# Designing a nanobody against a molybdopterin synthase sulfur carrier subunit

Target sequence: MRIKVCYFARLREKLGISDEIIDLPDNCGNISSVRAVLQKRDEIWQQAFASDQSVLSALNHEMVTSDHQLEAGDELAFFPPVTGG

Starting nanobody sequence: QVQLQESGGGLVQAGGSLRLSCAASGRTSSILLIGWFRQAPGKEREFVATVDWPSGYTVYADFVKGRFTLSRDNAKNMVYLQMNSLKPEDTAVYYCGALATDYGTGGEFGYGYWGQGTQVTVSS

Predicted starting complex, target first:
């Protein structure tokens, strides 16, 4: 299935990309699976998604606090906390 | 540094509307996110809505269910929360918070700059 993934705030700057379309593998249908796929790309992506508290998720403009199932055409946005100082 | 000042709170009947404003000043070019949070007596502060300042992309808490709209005026460094179809459950102090590149790390929800809060009271 295909979903749009967006990256905001410092996450956009760290990853060097604002959005992309992702084809999800078979049996990859929830937000946690997308995070796992993104972490496998390289060291920068692994670091960006490593902390449970550091990346917030929104599904179709609605903040989610639990793992959600995705549908084709969904828009998944990631927001990091501030990494000050 | 960034300073935030909320306004627009008050008393309103259930089903009514209010528009909250958040004025940002100081190093506003460092702002990445500005959001609204609320805290009712005896409860933890909870997320309401946020906007990615550069792009204008907005995100809402699930309880909003289309009743609130967050907008911005870049020229005035203002963020607005239009609250419609208000319920007694929306009674809380509403806080504006900002996440910025010059940091403020360790704040609640990762936001480092906060306003003083504005009271919203919805009577039945």
């Amino acid at each position: 299935m295909r979903i749009k993934v967006c990256y905001f705030a410092r996450l956009r700057e760290k990853l060097g990309i604002s959005d992309e379309i992702i084809d999800l593998p078979d049996n990859c249908g929830n937000i946690s699976s997308v995070r796992a796929v993104l972490q496998k790309r390289d060291e920068i992506w692994q670091q960006a998604f490593a902390s449970d508290q550091s990346v917030l998720s929104a599904l179709n403009h609605e903040m989610v606090t639990s793992d959600h199932q995705l549908e084709a055409g969904d828009e998944l946005a990631f927001f990091p906390p501030v990494t000050g100082g | 540094q960034v300073q935030l000042q909320e306004s627009g709170g008050g008393l309103v009947q259930a089903g009514g509307s209010l528009r909250l404003s958040c004025a940002a000043s100081g190093r506003t070019s460092s702002i990445l996110l500005i959001g609204w949070f609320r805290q009712a007596p005896g409860k933890e502060r909870e997320f309401v809505a946020t906007v990615d300042w550069p792009s204008g992309y907005t995100v809402y808490a699930d309880f909003v269910k289309g009743r609130f709209t967050l907008s911005r005026d870049n020229a005035k460094n203002m963020v607005y929360l239009q609250m419609n179809s208000l319920k007694p459950e929306d009674t809380a102090v509403y806080y504006c918070g900002a996440l910025a590149t010059d940091y403020g790390t360790g704040g609640e929800f990762g936001y480092g700059y906060w306003g003083q809060g504005t009271q919203v009271t919805v009577s039945s």

The target is the molybdopterin synthase sulfur carrier subunit of a Gammaproteobacteria bacterium. All structures and binding effects here are computed predictions, not measurements. Residues are numbered sequentially along each chain, without an antibody scheme.

The site spans a target helix carrying Arg10 and Arg12, strands carrying Phe8 and Phe79, and the loop from His61 to Met63. The binder's CDR2 lies across the strands, neighbouring framework residues meet the loop, and CDR1 and CDR3 reach the helix. Each variant is built on and compared with the current lead, initially the starting nanobody.

## CDR2 and CDR3 at the strands and helix

Suppose the binder's Asp52 changes to Trp and Thr58 to Tyr. Is that an upgrade for binding?

Result: No, a large predicted downgrade. Asp52 rests against target Phe8, hydrogen-bonds to the Ala9 backbone and forms a salt bridge with Arg12, while binder Thr58 makes a backbone hydrogen bond to target His61. The variant cannot be placed reliably. Lost charge and added bulk are plausible causes, but the changes cannot be judged separately.

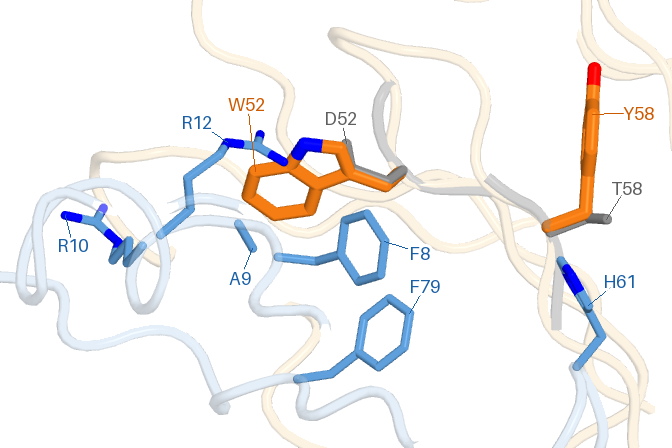
Asp52 to Trp and Thr58 to Tyr are overlaid on the earlier pose, with old side chains gray, new ones orange and target residues, including Phe8, Arg12 and His61, blue. Only one of the repeated predictions is pictured each time, with dashes for its possible hydrogen bonds; a bond that most other predictions lack is treated as absent in the text.

Does the Leu99 to Asp variant bind the target more tightly than the current lead?

Result: Yes, it is predicted to bind more tightly. In CDR3, Leu99 only grazes target Pro80, whereas Asp99 forms a salt bridge with target Arg10. The gain probably comes from trading an underused hydrophobic group for a complementary charge. This variant becomes the current lead.

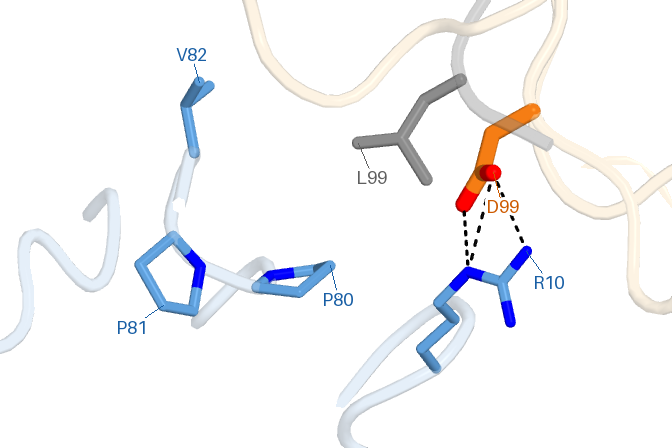
Leu99 to Asp is shown with target Arg10, Pro80, Pro81 and Val82.

Does the Tyr57 to Ile variant bind less or more avidly than the current lead?

Result: Far less avidly, by prediction. Tyr57 in CDR2 lies against target Phe8, His61, Glu75 and Ala77 and hydrogen-bonds to Glu75. Isoleucine keeps only Phe8, suggesting that a short, branched side chain cannot cover the surface the ring spans.

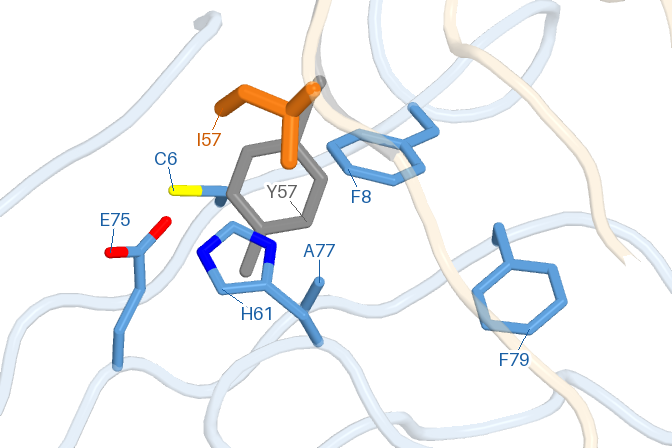
Tyr57 to Ile is shown with target Phe8, His61, Glu75 and Ala77.

Does changing Tyr57 to Ile together with Asp99 to Glu compromise binding?

Result: Yes, predicted binding suffers. Ile57 again retains only target Phe8. Binder Glu99 preserves the salt bridge to target Arg10 and also packs against it. The loss is smaller than with Ile57 alone, so glutamate may compensate partly in this setting.

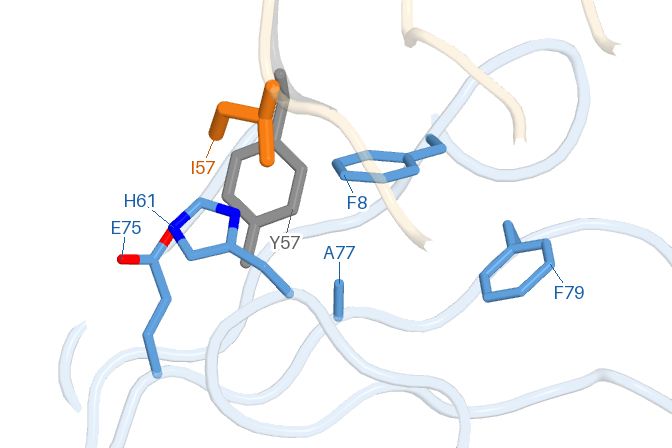
Tyr57 to Ile appears beside target Phe8, His61, Glu75 and Phe79.

What does Thr105 to Tyr do to complex formation?

Result: It is predicted to leave complex formation essentially unaffected. Thr105 in CDR3 has no lasting target contact, and tyrosine merely brushes target Pro81, probably burying too little surface to matter. The lead keeps threonine.

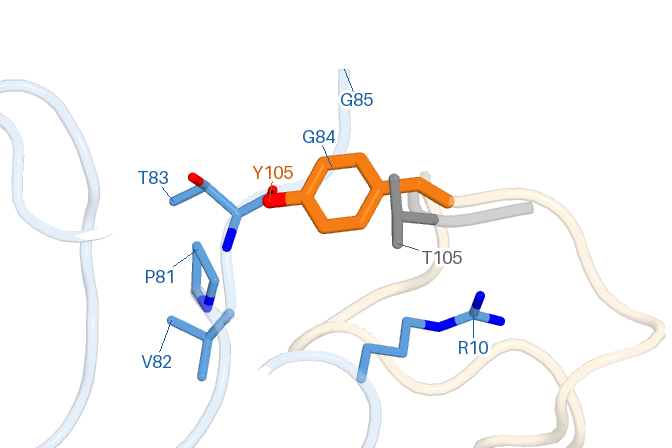
Thr105 to Tyr is shown with target Arg10 and Pro81 through Gly85.

After Asp52 to Gln and Tyr57 to Leu, does the binder attach better than before?

Result: No, it is expected to attach far less well. Glutamine lacks the charge that pairs with target Arg12, and leucine lacks the ring that reaches across target Phe8, His61 and Ala77. Either loss could matter, but no dependable pose emerges to show the new contacts.

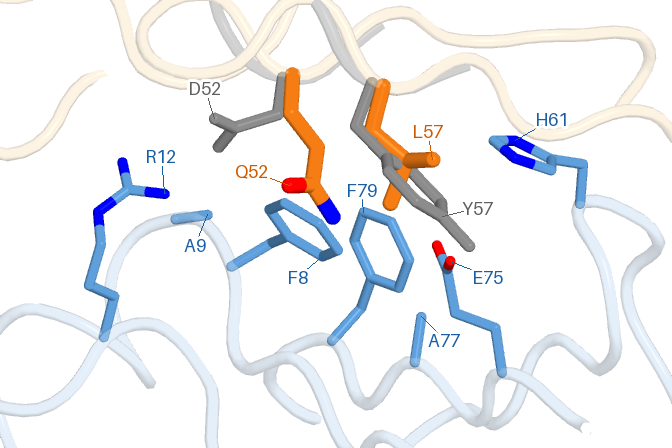
Asp52 to Gln and Tyr57 to Leu are overlaid on the earlier pose near target Phe8, Arg12, His61 and Glu75.

Suppose Asp52 changes to Thr and Gly104 to Gln. Would that be an upgrade?

Result: No, a predicted downgrade. Thr52 touches target Phe8 and Phe79 but gives up the Ala9 hydrogen bond and Arg12 salt bridge. In CDR3, Gly104 skims target Arg10, while Gln104 finds no steady partner. The lost polar bonds seem the likelier cause, although neither change is tested alone.

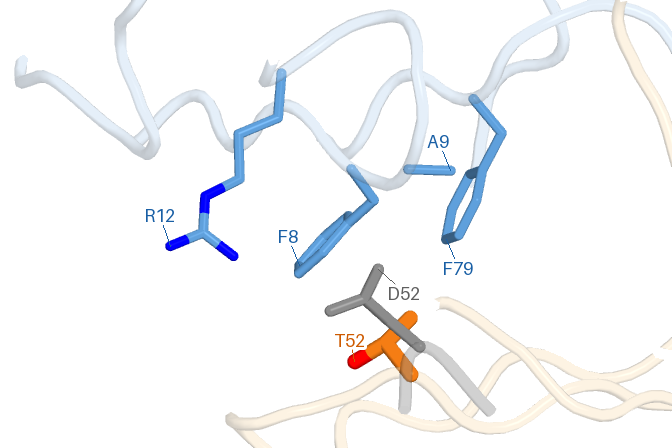
Asp52 to Thr is shown with target Phe8, Ala9, Arg12 and Phe79.

Does the variant with Tyr57 to Ile and Phe109 to Trp bind more tightly than the current lead?

Result: No, modelled binding is weaker. Ile57 once more holds only target Phe8. In CDR3, Phe109 contacts target Val82; in a shifted pose, tryptophan instead meets target Arg10, Leu11, Lys14, Pro80 and Pro81 and hydrogen-bonds to Gln53. The penalty is milder than for Ile57 alone, suggesting that this patch rewards a large aromatic group. Neither change is kept.

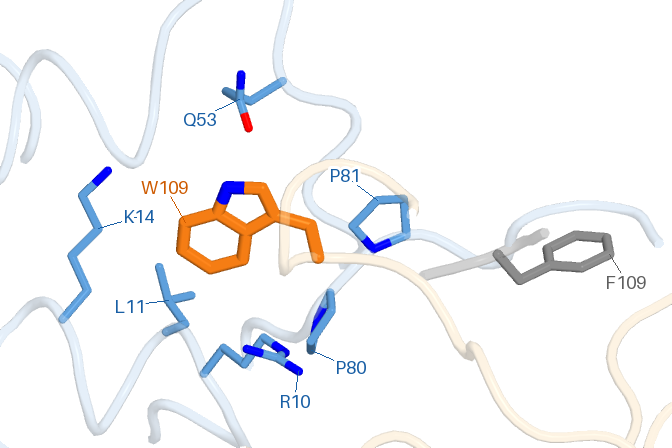
Phe109 to Trp is shown with target Arg10, Leu11, Lys14 and Gln53, the old binder overlaid on the new pose.

## CDR1 and CDR2 around target Phe79

Does the Leu33 to Met variant bind less or more avidly?

Result: About equally avidly, as computed. Leu33 in CDR1 contacts target Ala9, and flexible methionine reaches target Phe79 as well. Both are hydrophobic and similar in size, which may explain the tolerance. Leucine stays.

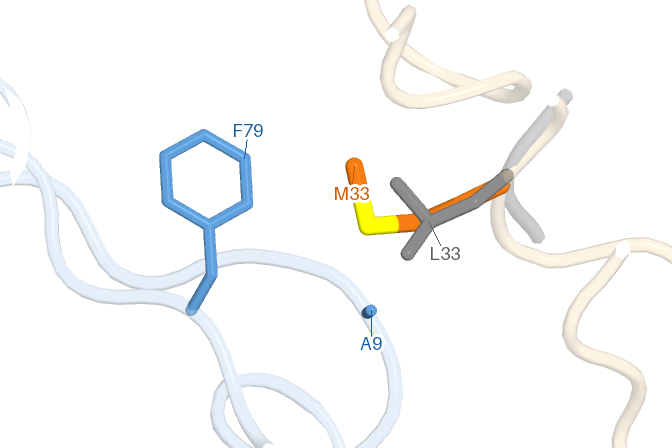
Leu33 to Met is shown with target Ala9 and Phe79.

Do Tyr57 to Thr and Val59 to Gln compromise binding relative to the current lead?

Result: Yes, severely, according to the prediction. Binder Val59 sits on a hydrophobic patch of target Ala58, Met63 and Phe79. A polar amide probably suits that patch poorly, and threonine is much smaller than the binder's Tyr57. The variant has no trustworthy pose, and the blame cannot be divided.

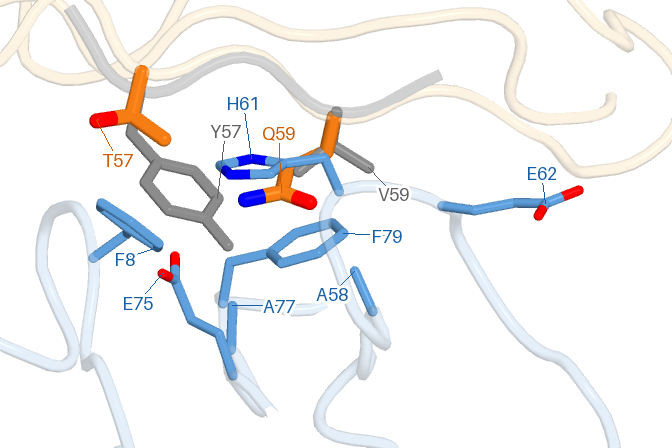
Val59 to Gln and Tyr57 to Thr are shown with target Phe8, Ala58, His61 and Phe79.

How does Leu33 to Ile affect complex formation?

Result: It is predicted to make little difference. Isoleucine keeps target Ala9 and adds Phe79. The pose shifts, bringing new contacts such as binder Phe37 with target Val82, while binder Tyr57 loses its hydrogen bond to target Glu75. These effects may cancel, and the lead is unchanged.

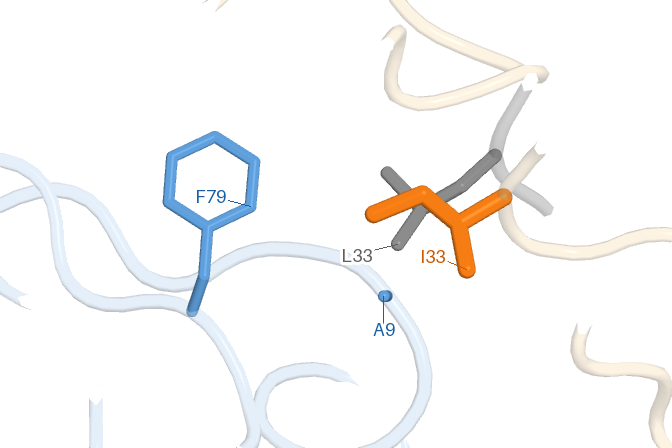
Leu33 to Ile appears beside target Ala9 and Phe79.

After Thr50 to Tyr, does the binder attach better?

Result: No, it is predicted to attach less well. Thr50 in CDR2 has no consistent target contact, while tyrosine reaches target Phe79 and Val82. The pose moves, with contacts gained elsewhere and binder Asp62 leaving target Glu62. The contacts alone do not explain the loss; the bulky ring may force a poorer overall fit.

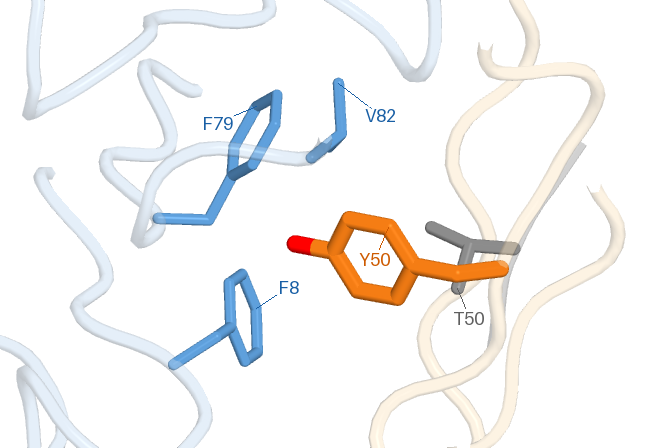
Thr50 to Tyr is shown with target Phe8, Phe79 and Val82.

Suppose Thr58 changes to Ala and Val59 to Tyr. Is binding upgraded?

Result: No, the prediction is a downgrade. Ala58 loses the backbone hydrogen bond to target His61. Tyr59 keeps target Phe79 but exchanges Ala58 and Met63 for Leu56, and binder Tyr57 parts from target Glu75. Since alanine can make the same backbone bond as threonine, the segment may be displaced, though by which change is uncertain.

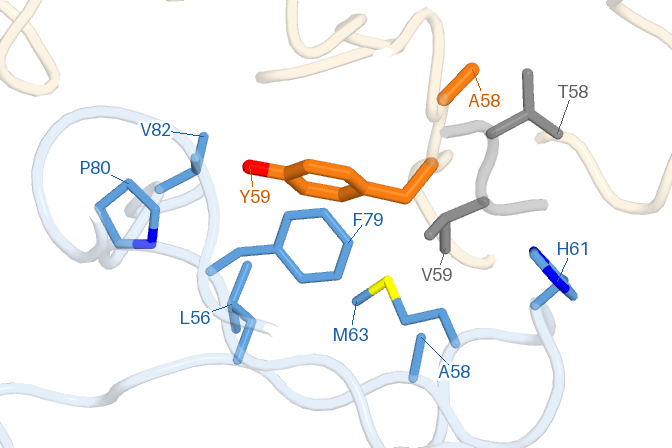
Val59 to Tyr and Thr58 to Ala are shown with target Leu56, Ala58, His61, Met63 and Phe79.

## The surface around target Phe8

Does the Tyr57 to Arg variant bind more tightly than the current lead?

Result: No, predicted binding is weaker. Arginine lies against target Cys6 and Phe8 and forms salt bridges with Asp19 and Glu75, but leaves His61 and Ala77 and approaches the positive Lys4. Lost packing and charge repulsion apparently outweigh the new pairing.

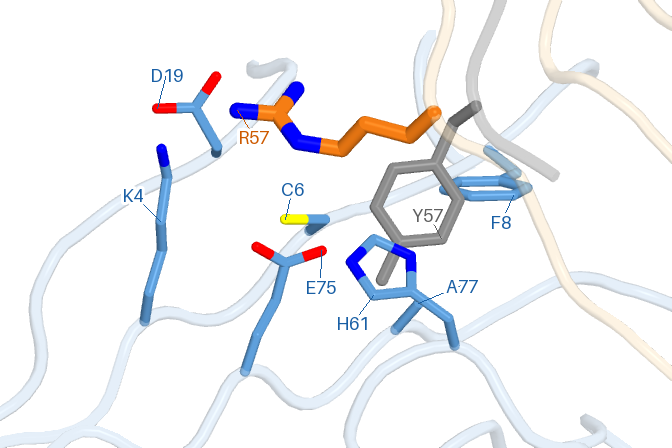
Tyr57 to Arg is shown with target Lys4, Phe8, Asp19 and Glu75.

With Asp52 to Glu and Tyr103 to Arg, does the nanobody bind less or more avidly?

Result: Less avidly, as modelled. Glu52 keeps aspartate's interactions with target Phe8, Ala9 and Arg12, and Arg103 in CDR3 keeps the backbone hydrogen bond to target Arg10. The contacts offer little explanation. A longer acid might fit awkwardly, or the added positive charge might be unwelcome near Arg10.

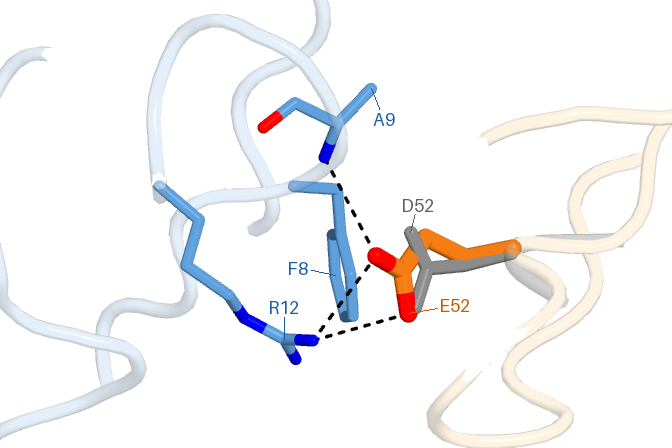
Asp52 to Glu is shown with target Phe8, Ala9 and Arg12.

Does Tyr57 to Met compromise binding?

Result: Yes, it is predicted to do so. Methionine retains target Phe8, His61 and Glu75 and adds Cys6, but loses Ala77 and the Glu75 hydrogen bond. A flexible chain seems an incomplete substitute for a flat, rigid ring.

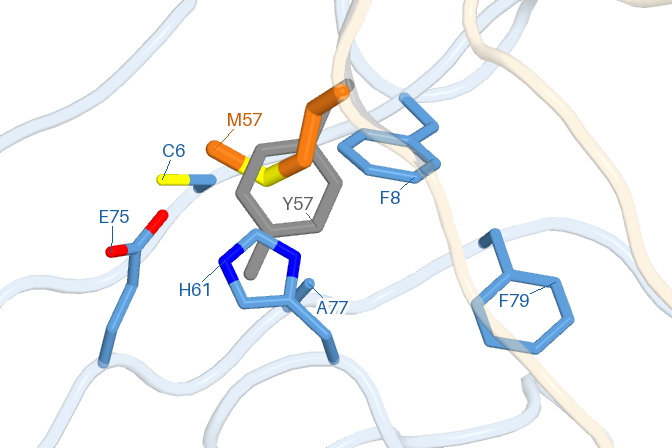
Tyr57 to Met is shown with target Cys6, Phe8, His61, Glu75 and Ala77.

## The CDR3 face and the target's His61 loop

What do Gly104 to Asp and Phe109 to Tyr do to complex formation?

Result: Complex formation is predicted to be favoured. Where Phe109 touches target Val82, tyrosine nestles among target Arg10, Leu11, Lys14, Gln53, Pro80 and Pro81 and hydrogen-bonds to the Ala48 backbone. Binder Asp104 has no steady partner, replacing glycine's faint touch on target Arg10. Elsewhere, binder Phe37 and Phe47 gain target Val82, while binder Tyr57 loses target Glu75. The contacts point to the new tyrosine, whose hydroxyl adds hydrogen bonding to an aromatic ring, but its contribution is not isolated. Both changes join Asp99 in the current lead.

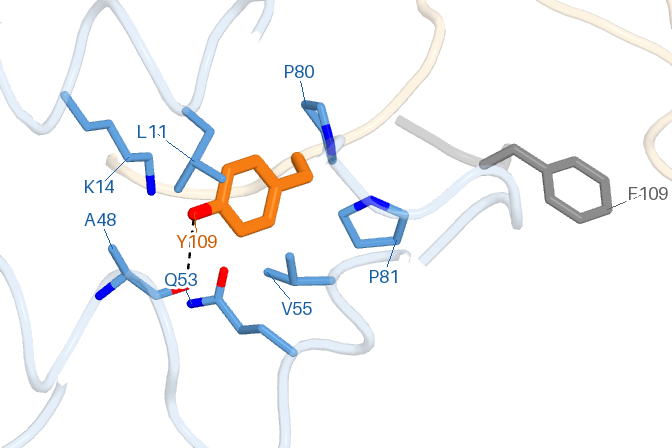
Phe109 to Tyr is shown with target Leu11, Lys14, Ala48 and Pro80, the old binder overlaid on the new pose.

After Thr58 to Pro, does the binder attach better than before?

Result: Yes, it is expected to attach better. Proline keeps the backbone hydrogen bond to target His61 and adds packing against it, while binder Val59 gains target Leu56. The proline ring may also hold CDR2 in a suitable shape. The change is carried forward.

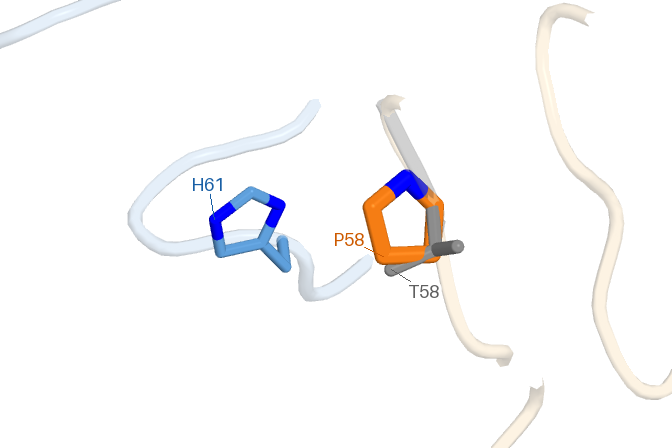
Thr58 to Pro is shown with target His61.

Suppose Glu108 changes to Gln. Would that be an upgrade for binding?

Result: No, the prediction is more of a wash. Either CDR3 side chain makes only glancing contact with target Arg10 and Gln53, so the charge here seems to matter little. Glutamate stays.

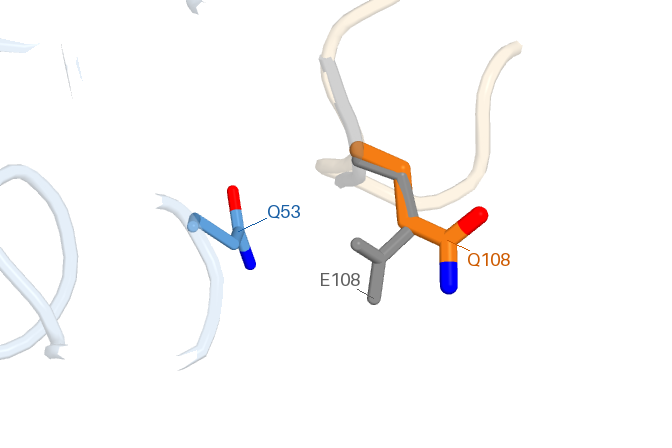
Glu108 to Gln is shown with target Gln53.

## The whole interface

The best design combines Thr58 to Pro, Leu99 to Asp, Gly104 to Asp and Phe109 to Tyr. It is predicted to bind far better than the starting nanobody, with moderate confidence in the modelled interface.

Final sequence: QVQLQESGGGLVQAGGSLRLSCAASGRTSSILLIGWFRQAPGKEREFVATVDWPSGYPVYADFVKGRFTLSRDNAKNMVYLQMNSLKPEDTAVYYCGADATDYDTGGEYGYGYWGQGTQVTVSS

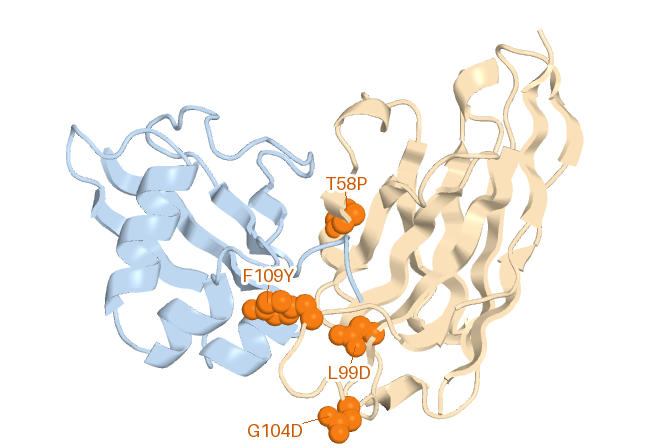
The final complex has the target in pale blue and the binder in pale orange, with side chains that differ from the start as orange spheres.

## What this target wants from a binder

On the strands, the predictions favour a closely fitted CDR2. Binder Asp52 supplies a short acid for target Arg12 and the Ala9 backbone; every variant replacing it fares worse, though each carries another change. Binder Tyr57 supplies a broad ring over target Phe8, His61 and Ala77. Its shape probably matters more than its bond to target Glu75, which the best design lacks. Proline is favoured at binder position 58 and compact, hydrophobic valine at 59, beside the backbone bonds from binder Tyr60 to target His61 and Met63.

At the helix, the predictions favour an acid at binder position 99 to pair with target Arg10. They also point to an aromatic hydrogen-bond donor at 109, near target Leu11, Lys14 and Pro80, with tyrosine's gain seen only alongside binder Asp104.

The changes tried at binder positions 33, 105 and 108 make little predicted difference. The predictions argue against giving up the ring at 57, replacing the aspartate at 52 or putting a bulky ring at 50, and, less certainly, against a large or polar side chain at 59.